Q: The target is Acinetobacter 5-carboxymethyl-2-hydroxymuconate isomerase: MPHVIVDYSANLKDFEPKPLLLKINTALVETGYCEALDIKSRAHMDDVFVIGLGAEQQAYVHVKVYLLSGRDQQQKQEIGENVLKVLLSYSTLQQQDFPVQSCVELIEMPKQDYFKHVIKPHF

The starting binder is a nanobody: EVQLVESGGGVVQPGGSLRLSCAASGFTFSDYILYWYRQAAGIERELIASIRTSGRTRYVDSVKGRFTISRDNSENTMYLQMNSLRAEDTGLYYCAAFNAGGPGTDALLYWGQGTLVTVSS

The two are predicted to dock like this:
Amino acid sequence: MPHVIVDYSANLKDFEPKPLLLKINTALVETGYCEALDIKSRAHMDDVFVIGLGAEQQAYVHVKVYLLSGRDQQQKQEIGENVLKVLLSYSTLQQQDFPVQSCVELIEMPKQDYFKHVIKPHF
Amino acid sequence: EVQLVESGGGVVQPGGSLRLSCAASGFTFSDYILYWYRQAAGIERELIASIRTSGRTRYVDSVKGRFTISRDNSENTMYLQMNSLRAEDTGLYYCAAFNAGGPGTDALLYWGQGTLVTVSS
């Protein structure tokens, strides 16, 4: 762990989520608090969405970062800041014709509730 | 009125040194995380160094041990000391300032215009 889930509105023009996922993973590693191969990232495009009362055109990118418990508040803040900076510096998000709300959420899980094993290939 | 102004770029031989400065105005400098990026021709900007409000620094592997980022909050200025320069260090060097904000406060990201560093053999 971490697990990263990116939900984004369908009205983002020319947006490719996979390069963004790579930049998010890189930013997590750069904190020094995450190992590269532990990070699993995915993105979902929201076809049906409403922002506010629907009167003005806007978009969103919402990043959820799931973390095991045990990090202090400074470590979590650095993680959130690094991920948010990726969103703010991502060129296609900067180039939209309307505001893009960039949101980062950290979700802690108790270590005792997380189960993982690597299934290795047969040879 | 926010400004970030880089200076100190120039032409230098391989193995030489340069010191870049980034002078800031129009915001509370001590509240911002500061960055140096570089951009070689035809390539996307790359992060090379950062310094947090706590003073904690980070470097990409290609510059570790050669470059040192620092900040002087009393002068609203960030520095990049570049030693043992290589041809691959040639590029346009940008400073950036970031505040993630808090609850109900938007994040802010500011960029400088860049200073050119040329390392020629």

Where do they meet?

A: On a largely helical patch. Binder CDR2 arginines face target Glu30, Glu78 and Glu81, while CDR3 covers target Leu84, Lys85 and Leu88. Numbering is sequential along each chain, not an antibody scheme. All structures and outcomes here are computed rather than measured.

Q: Does p.Tyr35Asp + p.Arg52Lys + p.Phe98Val in the binder tend to improve or spoil binding?

A: It is predicted to spoil it, leaving no reliable placement. Originally, Tyr35 touches target Lys85, Arg52 pairs with target Glu78 and Glu81, and Phe98 covers the target leucines. This mutant cannot separate their contributions.

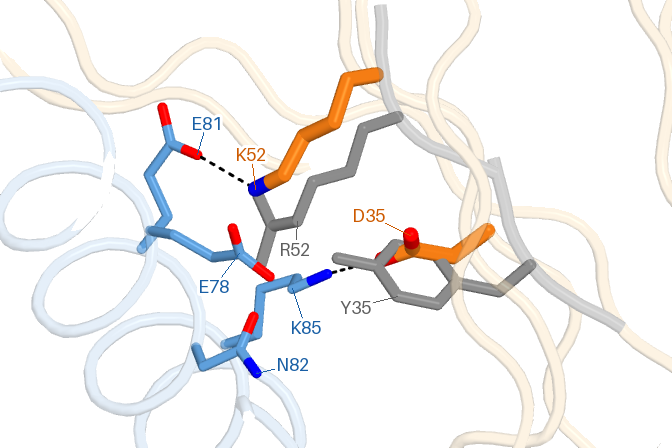
Binder p.Arg52Lys + p.Tyr35Asp by target Glu78, Glu81 and Lys85, with old side chains gray, new ones orange and target residues blue. Each close-up shows one of several predicted models, with close polar atoms joined by dashes; the description keeps to bonds found in a majority of the models.

Q: Does p.Phe98Trp improve binding, or is it a liability?

A: It's a predicted liability. In CDR3, Phe98 nestles among target Glu81, Leu84, Lys85 and Leu88. Tryptophan gives no dependable pose, perhaps because its ring is too large.

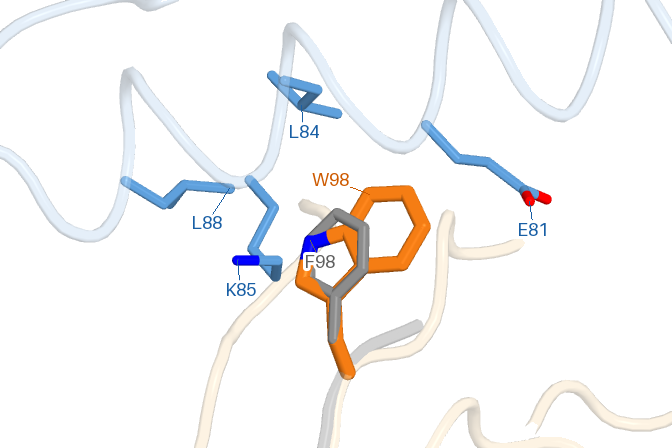
Binder p.Phe98Trp on the earlier pose, by target Leu84 and Leu88.

Q: Does p.Ala107Tyr make the binder less effective?

A: Yes, in the prediction. This small CDR3 residue rests against target Leu84. Tyrosine leaves the docking uncertain and may crowd that spot.

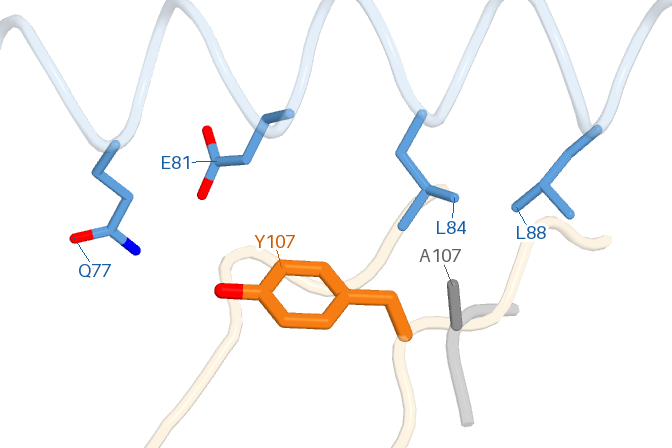
Binder p.Ala107Tyr by target Glu81 and Leu84.

Q: Does p.Phe98Lys help or spoil binding?

A: It is expected to spoil it, and no clear pose emerges. A charged, flexible chain probably substitutes poorly for a ring against the target leucines, especially beside target Lys85.

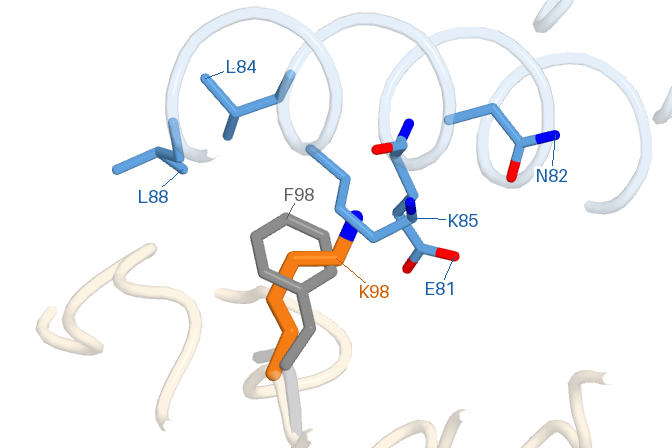
Binder p.Phe98Lys on the earlier pose, by target Leu84, Lys85 and Leu88.

Q: Is p.Arg52Asp an improvement or a liability?

A: A modelled liability. Arg52 forms salt bridges with target Glu78 and Glu81 and hydrogen-bonds to target Asn82. Aspartate, which gives no settled placement, would bring negative charge toward those acids.

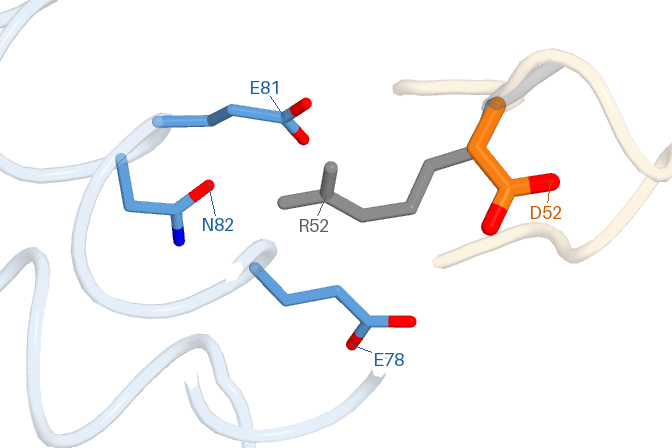
Binder p.Arg52Asp on the earlier pose, by target Glu78, Glu81 and Asn82.

Q: Does p.Arg52Gln + p.Arg58Leu + p.Leu109Ile weaken binding?

A: Yes, predicted binding weakens and the pose becomes uncertain. The mutant removes Arg52's charge and Arg58's hydrogen-bond donors for the target backbone at Glu30 and Thr31. It also reshapes the side chain touching target Leu88 and Ser89. Any of these could matter.

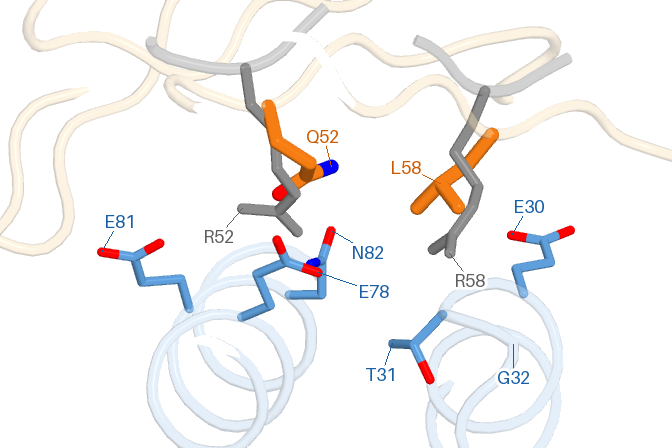
Binder p.Arg58Leu + p.Arg52Gln by target Glu30, Thr31 and Glu78.

Q: Does p.Arg58Glu tend to improve or spoil binding?

A: It seems to do neither in the prediction. Glutamate only grazes target Glu30 and Thr31, so the arginine's hydrogen bonds appear dispensable in this setting. The starting sequence remains the best design so far.

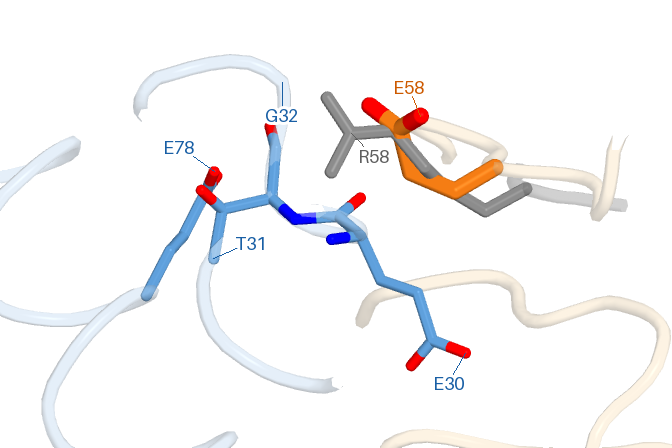
Binder p.Arg58Glu by target Glu30 and Thr31.

Q: Does p.Arg52Lys improve binding, or is it a liability?

A: It's a predicted liability, with no trustworthy pose. Lysine keeps the charge, so arginine's reach and branched hydrogen-bonding tip probably matter for engaging target Glu78, Glu81 and Asn82.

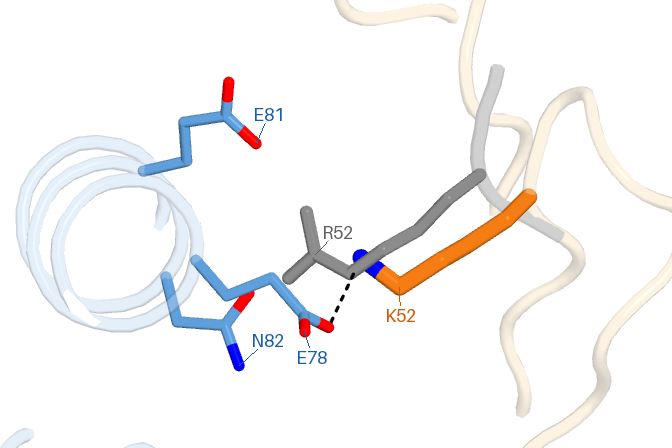
Binder p.Arg52Lys by target Glu78, Glu81 and Asn82.

Q: Does p.Asn99Thr + p.Gly104Asn + p.Ala107His render the binder less effective?

A: No, it is modelled as more effective and becomes the best design so far. Within CDR3, positions 99 and 104 lack persistent target contact before and after, while His107 keeps alanine's contact with target Leu84. The binder's Gly101 backbone gains a hydrogen bond to target Glu81 as binder Ala100 loses its packing there. The loop may have shifted, but no single replacement can take credit.

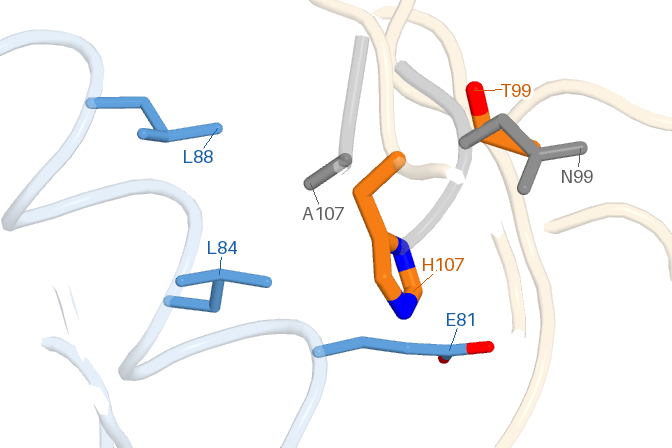
Binder p.Ala107His + p.Asn99Thr by target Glu81, Leu84 and Leu88.

Q: On that design, does p.Tyr35Phe + p.Ala100Lys + p.Gly102Asn improve or spoil binding?

A: It spoils predicted binding badly, leaving the placement unresolved. CDR1 position 35, against target Lys85, loses its hydroxyl, and small CDR3 residues skimming target Gln77 grow larger. Crowding is plausible, but the cause isn't isolated.

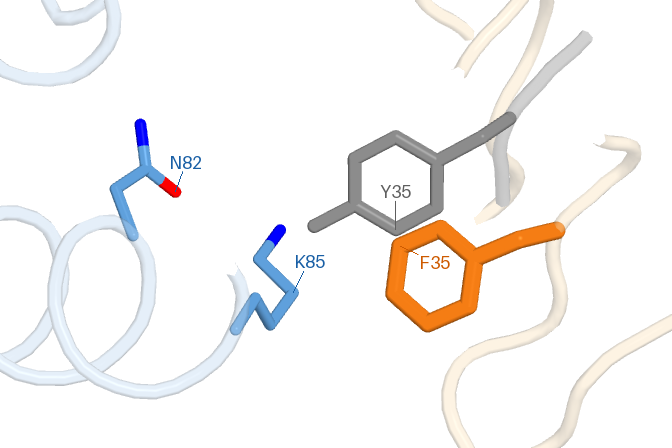
Binder p.Tyr35Phe by target Asn82 and Lys85.

Q: Is p.Ile33Asn an improvement or a liability?

A: A large predicted improvement, and it is carried forward. In CDR1, isoleucine leans on target Glu81, whereas asparagine hydrogen-bonds to it, probably a better match for an acid. Binder Ser50 gains a hydrogen bond and Arg52 a salt bridge to target Glu30, where binder Arg58 loses packing. Binder Arg56 also settles against target Tyr33.

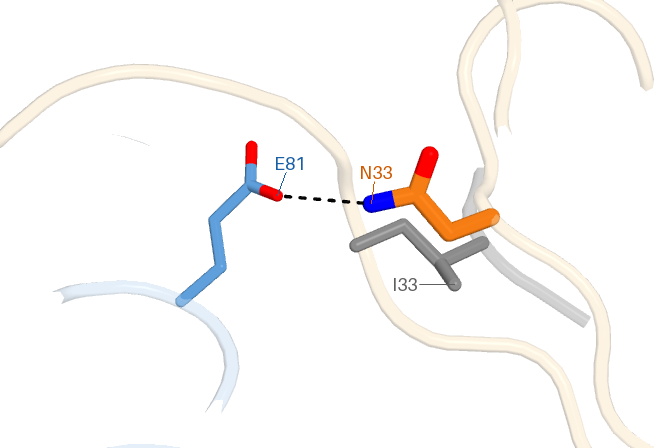
Binder p.Ile33Asn by target Glu81.

Q: Does p.Asp106Pro make the binder less effective?

A: No, it is computed to be more effective, and this is now the best design so far. Neither residue holds a target contact, so proline may act by stiffening CDR3. The backbones of binder Ala100 and Gly102 gain hydrogen bonds to target Gln77 and Glu81, respectively, and binder Arg58 meets target Gly32. Binder Asn33 loses its bond to Glu81, so that bond seems inessential.

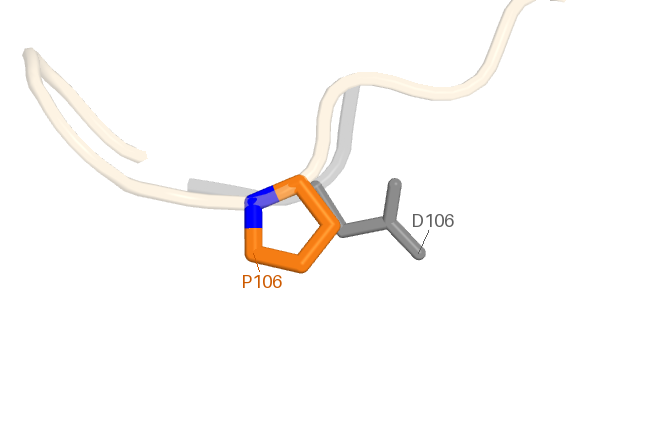
Binder p.Asp106Pro, with no target residue close enough to draw.

Q: Does p.Leu109Pro tend to improve or spoil binding?

A: It is predicted to spoil it severely, with no clear docking. Leu109 in CDR3 lies against target Lys85, Leu88 and Ser89. Proline probably sacrifices hydrophobic reach and may distort the backbone.

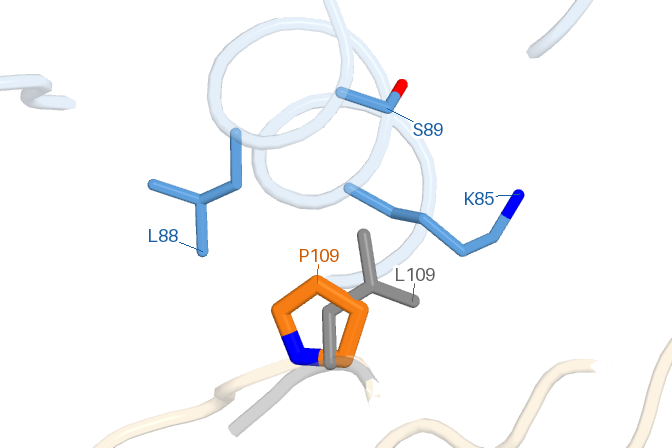
Binder p.Leu109Pro on the earlier pose, by target Lys85, Leu88 and Ser89.

Q: Does p.Arg52Gly + p.Arg58Lys + p.Thr99Asn improve binding, or is it a liability?

A: It's a major predicted liability, and the pose is unreliable. By now Arg52 engages target Glu30, Glu78 and Asn82, Arg58 bonds to the target backbone at Val29 and Glu30, and Thr99 just brushes target Glu81. Removing Arg52's side chain is a likely cost, though not separable here.

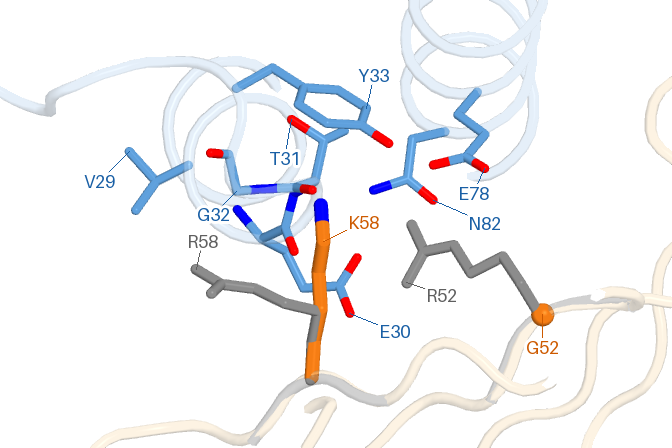
Binder p.Arg58Lys + p.Arg52Gly on the earlier pose, by target Val29, Glu30 and Glu78.

Q: Does p.Thr99Asn + p.Gly102Asn + p.His107Ala weaken binding?

A: Yes, greatly, in the prediction. His107 at this stage hydrogen-bonds to target Glu81 and presses against target Leu84, while alanine hardly reaches the surface. The backbone bonds from binder positions 100 to 102 also vanish, and regained links from binder Asn33 and Arg52 to Glu81 apparently don't compensate. Which replacement matters most is unclear.

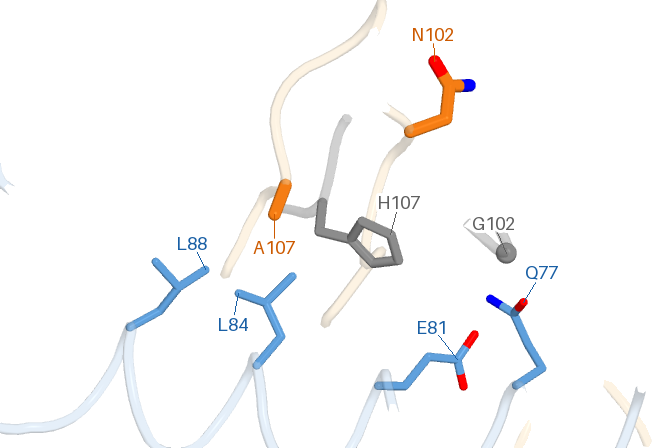
Binder p.His107Ala + p.Gly102Asn by target Gln77, Glu81 and Leu84.

Q: Does p.Arg58Gln improve or spoil binding?

A: It sharply spoils modelled binding. Glutamine rests on target Thr31 instead of bonding to the backbone of target Val29 and Glu30, and binder Ser50 and Arg52 lose their links to Glu30. Since glutamate was tolerated earlier, Arg58 may matter mainly once this network has formed.

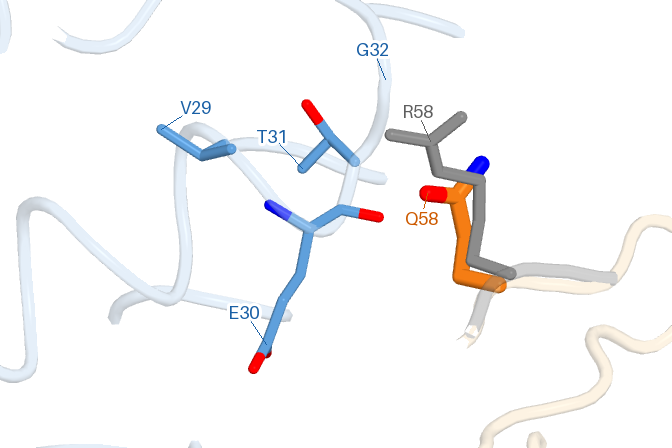
Binder p.Arg58Gln by target Val29, Glu30 and Thr31.

Q: Is p.Phe98Asn an improvement or a liability?

A: A severe predicted liability, without a dependable placement. A small polar amide probably cannot replace the ring's coverage of target Leu84 and Leu88.

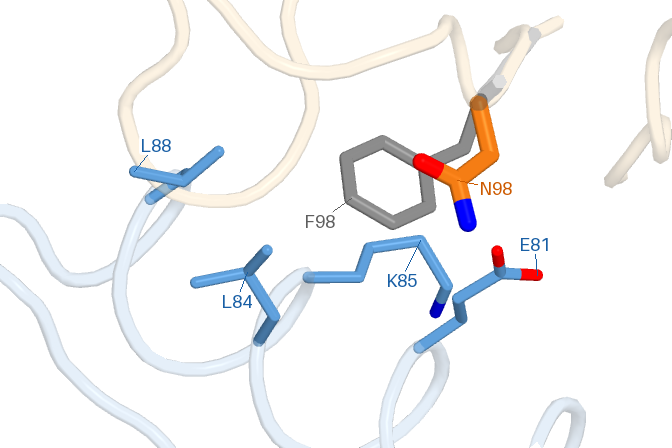
Binder p.Phe98Asn on the earlier pose, by target Leu84, Lys85 and Leu88.

Q: Which design comes out best overall?

A: The one carrying p.Ile33Asn + p.Asn99Thr + p.Gly104Asn + p.Asp106Pro + p.Ala107His, with a confidently modelled interface and far better predicted binding than the start: EVQLVESGGGVVQPGGSLRLSCAASGFTFSDYNLYWYRQAAGIERELIASIRTSGRTRYVDSVKGRFTISRDNSENTMYLQMNSLRAEDTGLYYCAAFTAGGPNTPHLLYWGQGTLVTVSS

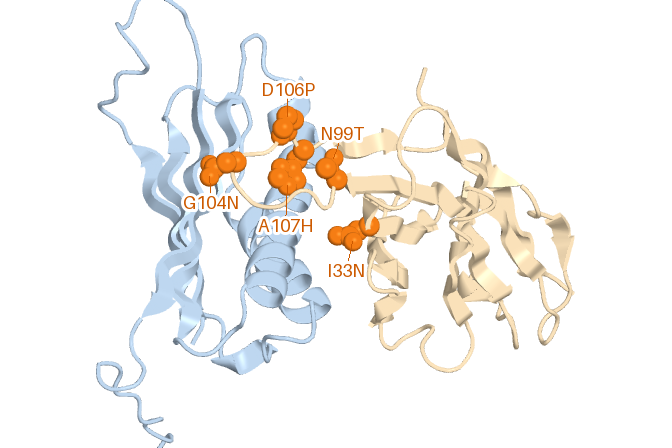
The final complex, with the target pale blue, the binder pale orange and changed side chains as orange spheres.

Q: What does this target want from a binder?

A: The predictions favor a fitted hydrophobic center, with binder Phe98 and Leu109 over the target's Leu84 to Ser89 stretch, and binder Arg52, Arg56 and Arg58 facing the region around target Glu30 and Glu78. Near target Glu81 they favor hydrogen-bond donors: binder Asn33, His107 and the Gly101 and Gly102 backbone, perhaps steadied by Pro106. Binder Tyr35 and Tyr37 meet target Lys85, and binder Glu44 pairs with target Lys23, though these, like Arg56, are never varied alone.

They disfavor larger, charged or small polar residues at binder position 98, aspartate or even lysine at 52, tyrosine at 107, proline at 109, and glutamine at 58 once the network around target Glu30 is in place.